# Replacements in an antibody Fv against a DRBM domain-containing protein

The target was a DRBM domain-containing protein from sordariomyceta.

Target sequence: MPSRAHSSSGSSASSTSSWQDRLEEICRGAQLMPPVFQIVSDRRGGRTAWSSRVTVYGQTLAARYWYDGKNLNNAREDAAECAIKWLGTVNDQPRYRSWGTWY

Starting Fv, numbered sequentially along each chain: VH: QVQLVQSGAEVKKPGASVKVSCKASGYNFDVYHMHWVRQAPGQGLEWMGRILPVVAQTKYAPRLQDRVTMTRDTSTSTVYMELSSLRSEDTAVYYCARSPILPYLPSEVWGQGTTVTVSS VL: DVVMTQSPLSLPVTLGQPASISCKSSQSLVNNQGYTLLNWFQQRPGQSPRRLIYKASTRDSGVPDRFSGSGSGTDFTLKISRVEAEDVGVYYCMQNIQTQWTFGQGTRLEIK

This is the structural model for those sequences.
């Protein structure tokens, strides 16, 4: 079972672009490869829950929540928001790995 | 084209607070860091903190983290820096500065500065 | 904290002559991607700081080519090949390898 259902807040403002659009813009402006999303699933108790991961700047970030199968875009939005928050702190990470190495 | 316009000079008494604004124009406000740096008279530059407006994510200098708050208003493309419990050593010119989300990219821009004077 | 140490702190220079400013960091400024995150700023009297150099050696937009940056790891140099009257001001090195920026003490360049 999903541990927590999430009611999205990422599309509340009329002039606000989606989290996926913002992440793509950040990557384009930063001369990074475009973000790559994966949909993942988990079956518990006869129900399937869905989530997403996104790969950006050499890191794979997971969405916070699990979603109903008809809300897959919300999973991608969740993952995108997490990636943006991570990118904002990438300098704060004492080390991060590119291809599994530490410095 | 890219501009950061700061609010006007302020005179404050010790113990008060000050809130300085920095209005951005000419670029996508959400996706750049906004830093605050201050300079006491005749002194060097001191980093105070930064905010990423899209997520309101902040980091503050450890010396100031108990007294500084940074916020933004996306609808007006404005960042605010509030410093509380003012002391005379907080007398300085306060600058906002835009930087890219990744530190090796070009396009850093600075505001004109806001003089804050703290005197009894 | 990454400590940035500049020398000299005062630099009188004859107009048209070269100038050189040193900056040392307390730790390497090379990140995981191989970028050297060292910046040079100019602050003319009464003005906001202006970035001259980023990534140790890349001139920012509109910066004259008489300004050059060099160095790696922890030792860095800003050079002005021919000082002009408009170059008077204070020069700062700054690291942005961490989110917390730290600046050198400043080097005051004056025409003698």
């Amino acid at each position: 079972m999903p541990s927590r259902a999430h009611s999205s807040s990422g599309s509340s403002a009329s002039s606000t672009s989606s989290w996926q659009d913002r992440l793509e813009e950040i990557c384009r402006g930063a001369q990074l490869m475009p973000p790559v999303f994966q949909i993942v699933s988990d079956r518990r108790g006869g129900r399937t829950a869905w989530s997403s991961r996104v790969t950006v700047y050499g890191q794979t970030l997971a969405a916070r929540y699990w979603y109903d199968g008809k809300n897959l875009n919300n999973a991608r939005e969740d993952a995108a928001e997490c990636a943006i928050k991570w990118l904002g702190t990438v300098n704060d990470q004492p080390r991060y790995r590119s291809w599994g190495t530490w410095y | 084209q890219v501009q950061l316009v700061q609010s006007g000079a302020e005179v404050k008494k010790p113990g008060a607070s000050v809130k300085v604004s920095c209005k951005a124009s000419g670029y996508n406000f959400d996706v750049y860091h906004m830093h605050w740096v201050r300079q006491a008279p005749g002194q060097g530059l001191e980093w105070m903190g930064r905010i990423l407006p899209v997520v309101a994510q902040t980091k503050y200098a450890p010396r100031l983290q108990d007294r500084v708050t940074m916020t933004r208003d996306t609808s007006t493309s404005t960042v605010y820096m509030e410093l509380s419990s003012l002391r005379s050593e907080d007398t300085a010119v306060y600058y906002c500065a835009r930087s890219p989300i990744l530190p090796y990219l070009p396009s850093e821009v600075w505001g004109q500065g806001t003089t804050v004077t703290v005197s009894s | 904290d990454v400590v940035m140490t500049q020398s000299p702190l005062s630099l009188p220079v004859t107009l048209g002559q070269p100038a050189s400013i040193s900056c040392k960091s307390s730790q390497s400024l090379v990140n995981n991607q191989g970028y050297t995150l060292l910046n040079w700023f100019q602050q003319r009297p009464g003005q906001s700081p202006r970035r001259l150099i980023y990534k140790a050696s890349t001139r920012d937009s509109g910066v004259p080519d008489r300004f050059s940056g060099s160095g790696s790891g922890t030792d860095f140099t800003l050079k002005i090949s021919r000082v002009e009257a408009e170059d008077v001001g204070v020069y700062y090195c700054m690291q942005n390898i961490q989110t917390q920026w730290t600046f050198g003490q400043g080097t005051r360049l004056e025409i003698k």

Nothing here was measured; all structures and binding effects were computational predictions.

## Trial 1: heavy I101R

Should heavy I101R be made, the prediction ran, recognition of the target would deteriorate sharply. In the starting design, the first reference, heavy Ile101 lay against target Ile26, Leu87 and Gly88. With arginine, the complex could not be modelled reliably, probably because this nonpolar patch between helices had little to offer a buried charge.

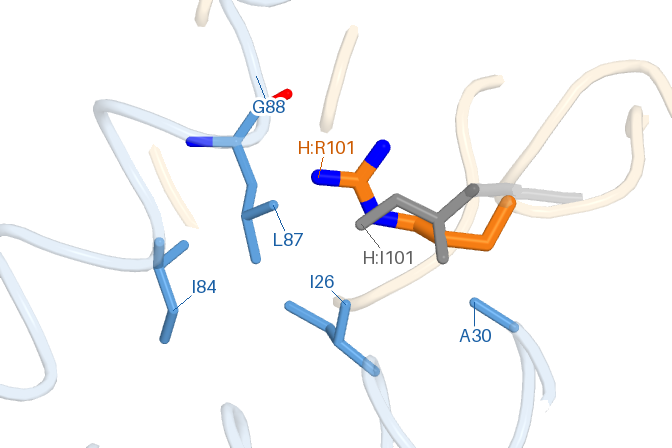
Heavy I101R near target Ile26, Leu87 and Gly88, with the old side chain gray, the new one orange and the target residues blue. Only one of the repeated predictions is pictured each time, with dashes for its possible hydrogen bonds; the text goes by what most predictions agree on, which may be fewer bonds.

## Trial 2: heavy N28R/Q57T and light T99Y

Heavy N28R/Q57T with light T99Y seemed to do little to predicted binding. Heavy Arg28 turned a hydrogen bond to target Glu25 into a salt bridge, but the shorter heavy Thr57 lost glutamine's hold on target Lys85 and Gly88. Light Tyr99 gave up a hydrogen bond to target Asp92, and the binder shifted. Gains and losses may have cancelled, and the reference stood.

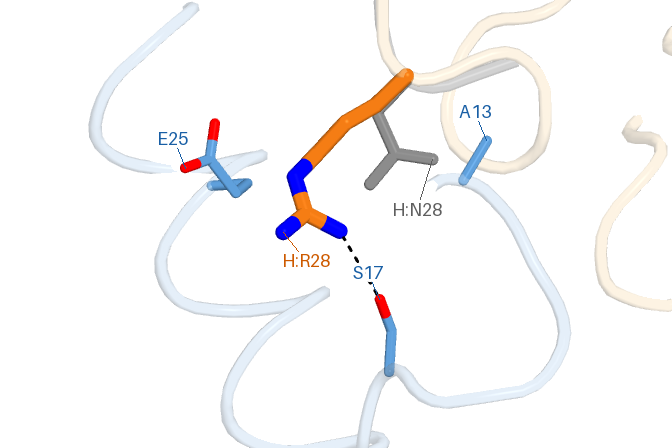
Heavy N28R near target Glu25, with the old binder laid onto the new pose.

## Trial 3: heavy L52T/P103A

Heavy L52T/P103A rendered the binder less potent than the reference in the prediction. Heavy Leu52 had only grazed target Ile84 and Gly88, and threonine made no lasting contact. Heavy Ala103 kept little of proline's packing against target Asn91, and heavy Gln57 lost its bond to the target Lys85 backbone. Removing proline may also have loosened CDR-H3, though neither replacement was tested alone.

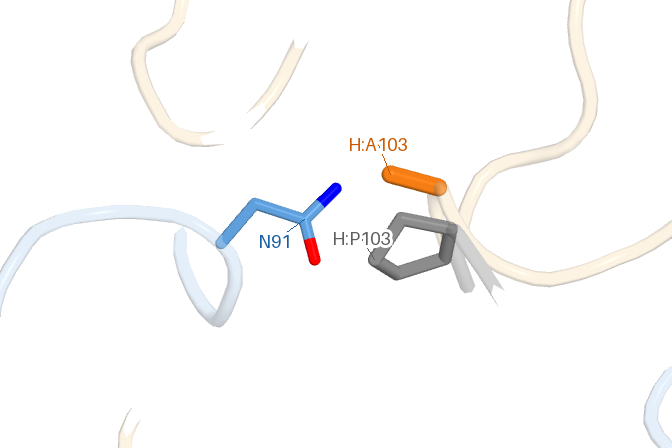
Heavy P103A beside target Asn91.

## Trial 4: heavy H33P/V55K and light N96Y

What heavy H33P/V55K with light N96Y did to computed binding was weaken it greatly. Heavy His33 had rested on target Gly88 and heavy Val55 on target Trp19 and Lys85, while the light Asn96 backbone bonded to target Asn91. No trustworthy complex emerged. A proline distorting CDR-H1 or a new lysine beside target Lys85 could each have contributed.

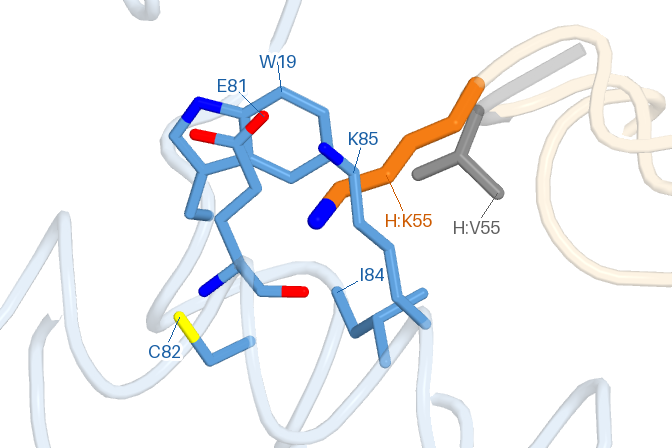
Heavy V55K near target Trp19 and Lys85, with the variant laid onto the earlier design's pose.

## Trial 5: heavy N28S/I101L

Put simply, heavy N28S/I101L was predicted to leave the binder sticking about as before. Heavy Ser28 preserved the hydrogen bond to target Glu25. Heavy Leu101 stayed against target Leu87, though without isoleucine's contacts to target Ile26 and Gly88. Both replacements conserved the side chain's character, which probably explained the tolerance; neither was kept.

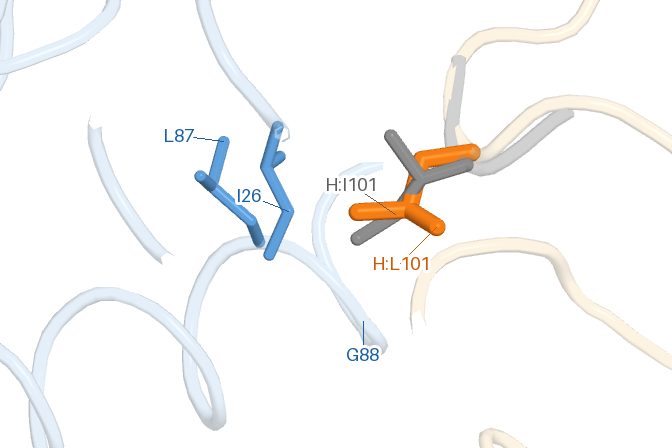
Heavy I101L with target Ile26, Leu87 and Gly88.

## Trial 6: heavy L105E

Against the target, heavy L105E made for an essentially unchanged binder in the prediction and was not retained. Leucine had touched target Ala30, and glutamate lay along both Gly29 and Ala30. Heavy Tyr104 gained a hydrogen bond to the target Ala30 backbone, while heavy Ile101 left target Gly88. The site was presumably exposed enough to keep a carboxylate solvated.

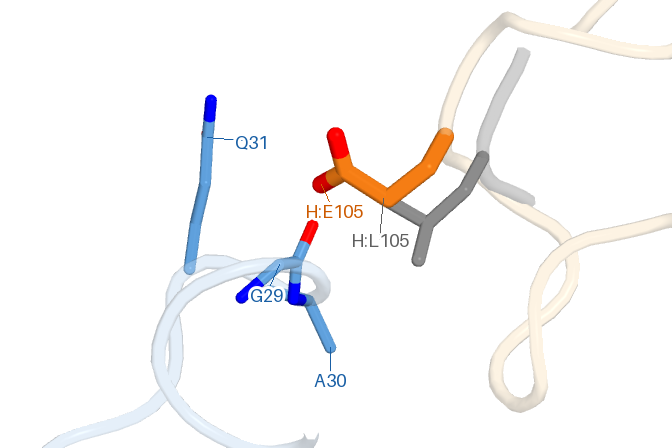
Heavy L105E beside target Gly29, Ala30 and Gln31.

## Trial 7: heavy V54D/L102F and light N32M

With heavy V54D/L102F and light N32M, recognition was expected to deteriorate severely. Heavy Val54 had leaned on target Trp19 and Arg22, and heavy Leu102 on target Ala30, Leu32 and Tyr57; light Asn32 had no regular partner. The variant could not be placed with confidence, so I could only suspect that added charge or bulk had spoiled those packing sites.

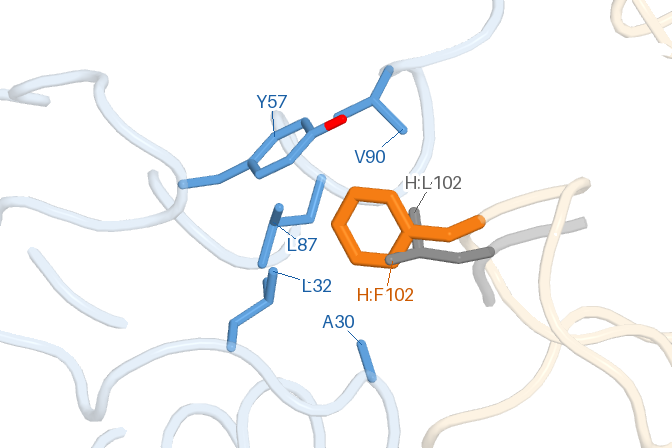
Heavy L102F among target Ala30, Leu32 and Tyr57.

## Trial 8: heavy D30N

The heavy D30N change seemed to help predicted binding, and this variant became the reference. Heavy Asp30 had formed a salt bridge with target Arg22, whereas asparagine found no stable partner, and heavy Ile101 lost its contact with target Gly88. These losses did not explain the gain, but the salt bridge was evidently dispensable.

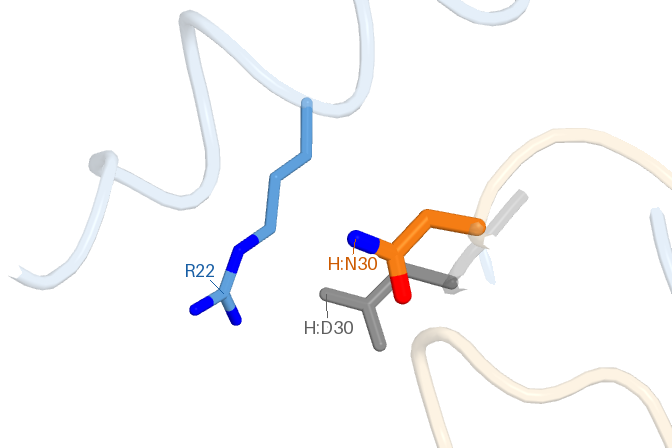
Heavy D30N near target Arg22.

## Trial 9: heavy P100S

Heavy P100S left the modelled binder about as potent as the reference and was set aside. Proline had made no persistent contact, and serine only brushed target Ala30. The position seemed to contribute little directly, and the loop apparently managed without the ring's constraint.

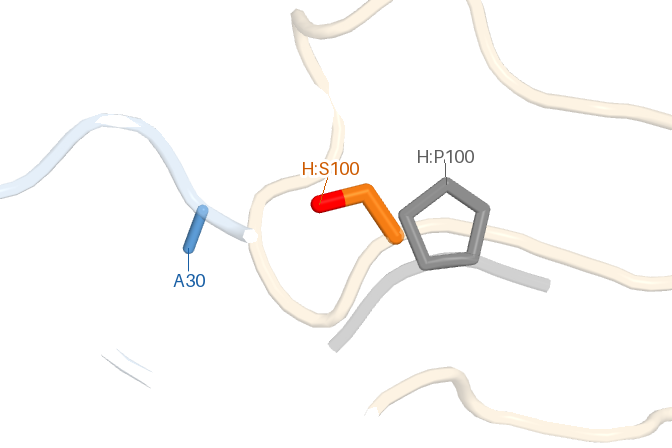
Heavy P100S near target Ala30.

## Trial 10: heavy I101F and light Q33D/Q98R

The computed effect of heavy I101F with light Q33D/Q98R was to strengthen binding, and all were carried forward. In the reference, heavy Ile101 reached only target Ile26; phenylalanine also covered target Leu87 and Gly88. Light Asp33 retained glutamine's hydrogen bond to target Tyr57 without its packing, and light Arg98, like its predecessor, merely skimmed target Asn91 and Asp92. Better filling of the nonpolar patch was a plausible cause, but it was not isolated.

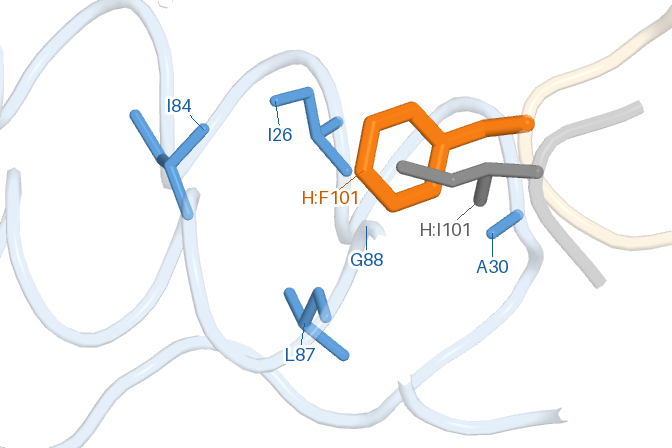
Heavy I101F with target Ile26, Leu87 and Gly88.

## Trial 11: heavy F29S/L102Y and light L37Y

In short, heavy F29S/L102Y with light L37Y was predicted to make the binder stick far less tightly. Heavy Tyr102 kept target Ala30 but exchanged target Leu32 for Ile26, and neighbouring heavy Pro103 came off target Asn91. Heavy Ser29 and light Tyr37 made only glancing contacts from previously unengaged positions, and new light-chain hydrogen bonds to target Asn91 did not compensate. A ring may have fitted poorly at heavy 102, or CDR-H1 may have needed Phe29 for internal support.

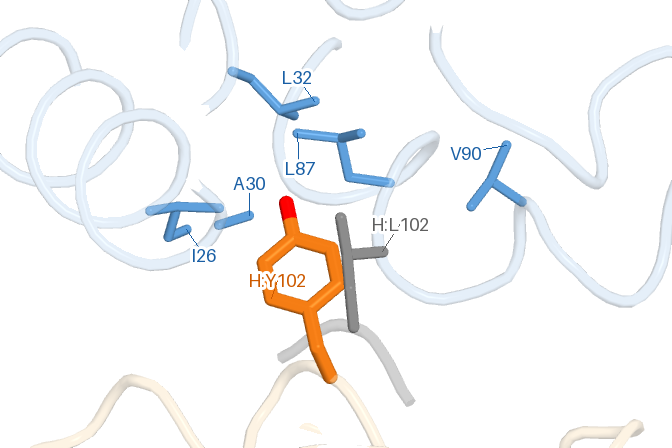
Heavy L102Y among target Ile26, Ala30 and Leu32.

## Trial 12: light N31D/L37Y

Light N31D/L37Y made for a better predicted binder, which became the reference. Neither original residue had held the target. Light Asp31 now lay against target Pro94 and Arg95, forming a salt bridge with the arginine and a hydrogen bond to its backbone. Light Tyr37 packed against and hydrogen-bonded to that same arginine, which heavy Pro103 also reached.

An acid and a polar aromatic ring suit a guanidinium group well. Engaging this loop probably outweighed the hydrogen bonds lost from light Asp33 to target Tyr57 and from the light Thr99 backbone to target Asp92.

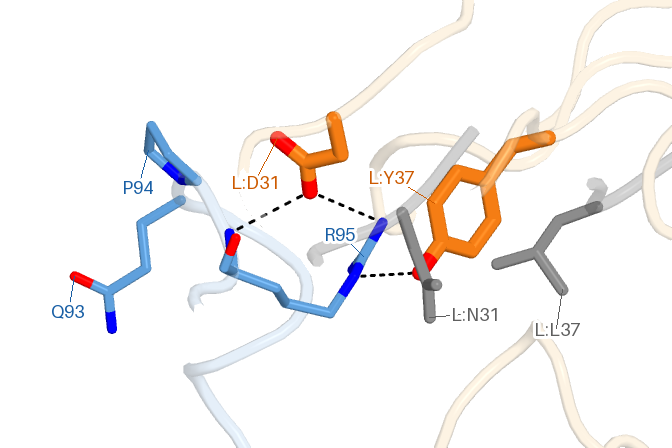
Light N31D/L37Y with target Gln93, Pro94 and Arg95.

## Trial 13: heavy V54L/Q57Y/P103Y

Were heavy V54L/Q57Y/P103Y made, predicted recognition would deteriorate greatly. Heavy Leu54 met target Arg22 and Ile26 instead of valine's partner, Ile84. Heavy Tyr57 preserved glutamine's packing but not its hydrogen bond to the target Lys85 backbone. Heavy Tyr103 kept target Asn91 but released Arg95, which also lost its salt bridge to light Asp33. The larger side chains seemed to cost specific interactions.

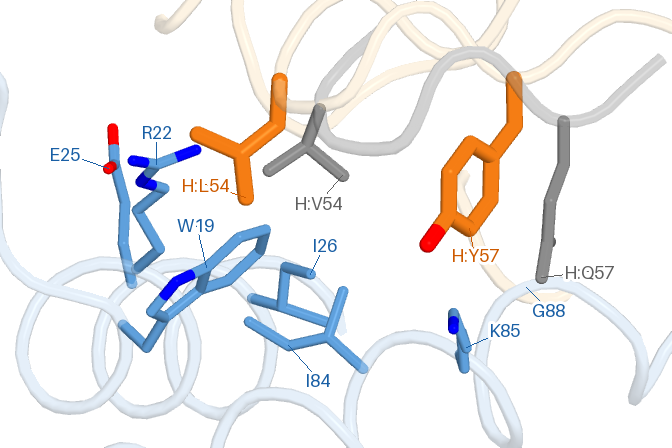
Heavy V54L/Q57Y with target Arg22, Ile26, Ile84, Lys85 and Gly88.

## Trial 14: heavy R50K/L105I and light R98S

Heavy R50K/L105I with light R98S seemed to hurt computed binding badly. Heavy Lys50 traded arginine's hydrogen bond to the target Gly88 backbone for a salt bridge with target Asp92, while heavy Lys59 lost its own bridge there. Heavy Ile105 withdrew from target Ala30 and Gln31, and light Ser98 lacked arginine's packing along target Asp92 to Pro94. The damage may have been spread across these sites.

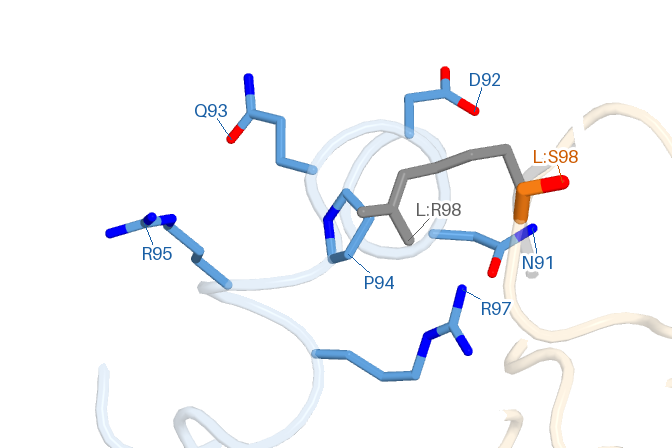
Light R98S beside target Asn91 through Arg95.

## Trial 15: light D31N/R98Q

Light D31N/R98Q, restoring the starting residues, rendered the modelled binder less potent than the reference. Light Asn31 lost aspartate's grip on target Pro94 and Arg95, and light Gln98 only grazed target Asp92 where arginine had lain along the loop. The binder shifted, and heavy Pro103 left target Arg95. Light Tyr37 was still present, so it appeared insufficient by itself to secure that loop.

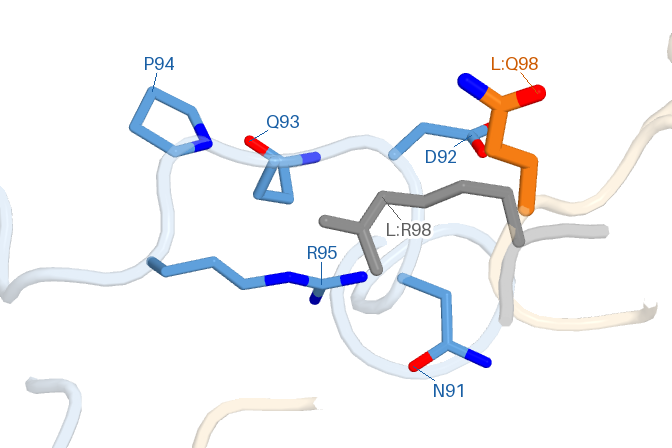
Light R98Q beside target Asp92, Gln93 and Pro94.

## Trial 16: heavy L102V/Y104F and light N32M

What heavy L102V/Y104F with light N32M did to predicted binding was weaken it drastically. In the reference, heavy Leu102 sat among target Ala30, Leu32 and Tyr57, while heavy Tyr104 hardly met the target. Light Asn32 bonded backbone to backbone with target Arg95 and engaged target Tyr96. No dependable structure resulted, but valine's shorter reach and the loss of asparagine's amide were reasonable suspects.

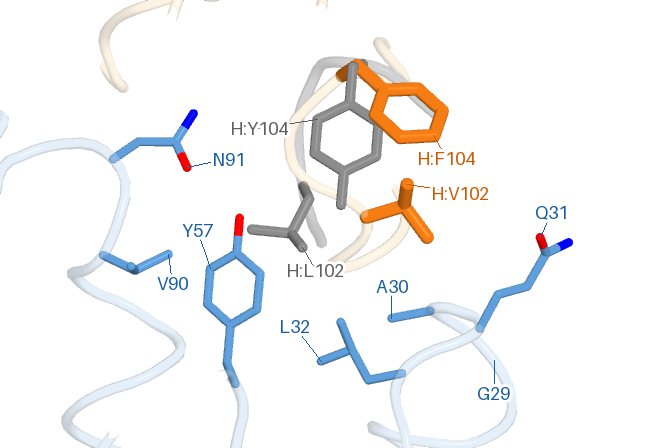
Heavy L102V/Y104F near target Ala30, Leu32 and Tyr57.

## Trial 17: heavy Q57N/L105K and light R98W

Put simply, heavy Q57N/L105K with light R98W was expected to make the binder stick much less tightly. Heavy Asn57, a methylene shorter, no longer reached the target Lys85 backbone. Heavy Lys105 swapped packing on target Ala30 and Gln31 for a hydrogen bond to the latter, and heavy Asn28 and Arg50 lost their hydrogen bonds to target Glu25 and Gly88. Light Trp98 preserved arginine's packing, hinting that the trouble lay in the heavy chain.

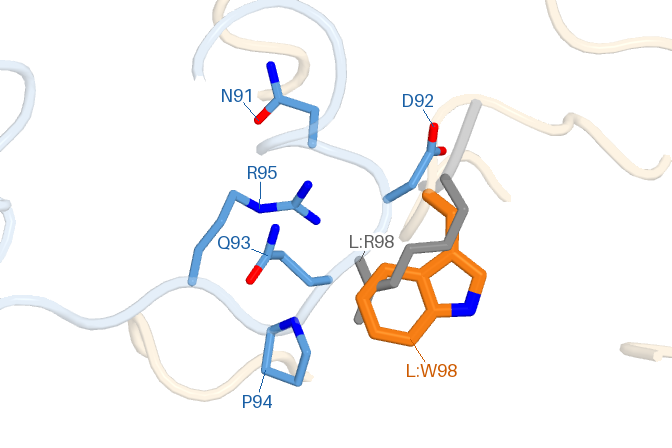
Light R98W beside target Asp92, Gln93 and Pro94.

## Trial 18: heavy V54M/L105V

Against the target, heavy V54M/L105V made for a far worse predicted binder. Heavy Met54 kept target Ile84 and added Arg22 and Ile26, while heavy Val105 lost target Ala30 and Gln31. Isoleucine had disengaged there too, suggesting that beta-branching suited heavy 105 poorly, although crowding by methionine could also have mattered.

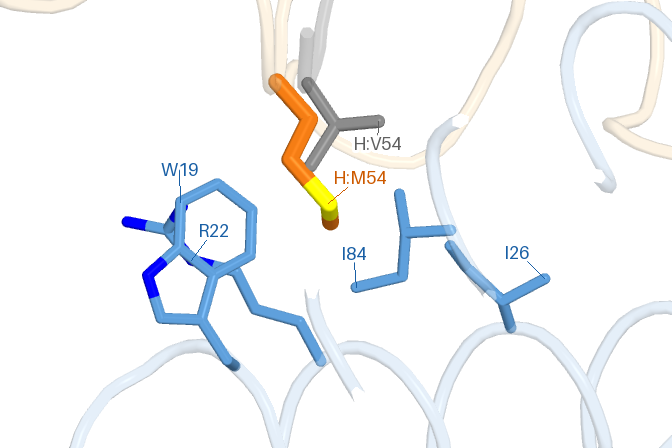
Heavy V54M with target Trp19, Arg22, Ile26 and Ile84.

## Heavy D30N/I101F and light N31D/Q33D/L37Y/Q98R together

The best design came from trial 12 and included the replacements from trials 8 and 10. It was predicted to bind far better than the start, with a confidently modelled interface.

Final sequence: VH: QVQLVQSGAEVKKPGASVKVSCKASGYNFNVYHMHWVRQAPGQGLEWMGRILPVVAQTKYAPRLQDRVTMTRDTSTSTVYMELSSLRSEDTAVYYCARSPFLPYLPSEVWGQGTTVTVSS VL: DVVMTQSPLSLPVTLGQPASISCKSSQSLVDNDGYTYLNWFQQRPGQSPRRLIYKASTRDSGVPDRFSGSGSGTDFTLKISRVEAEDVGVYYCMQNIRTQWTFGQGTRLEIK

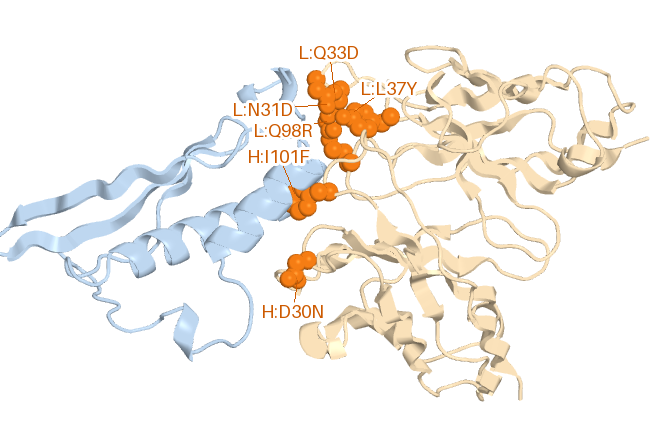
The whole final complex, with the target pale blue, the binder pale orange and the side chains that differ from the start as orange spheres.

The predictions favored a nonpolar CDR-H3 against the target's helices and adjoining loops: heavy Phe101 on target Ile26 and Leu87, heavy Leu102 among target Ala30, Leu32 and Tyr57, and heavy Pro103 against target Asn91 and Arg95. Around it, they favored compact valines at heavy 54 and 55, a neutral amide at heavy 30, and long hydrogen-bond donors, heavy Arg50 and Gln57, reaching the target backbone. From the light chain they favored acidic and polar groups around target Arg95, supplied by Asp31, Asn32, Asp33 and Tyr37, with a large side chain at light 98 lying along target Asp92 to Pro94.

The clearest thing to avoid was arginine at heavy 101. The predictions also disfavored designs that resized heavy Leu102, replaced heavy Pro103 or light Asn32, enlarged or charged heavy Val54, or put a beta-branched residue at heavy 105, though each of those warnings came from replacements made in combination.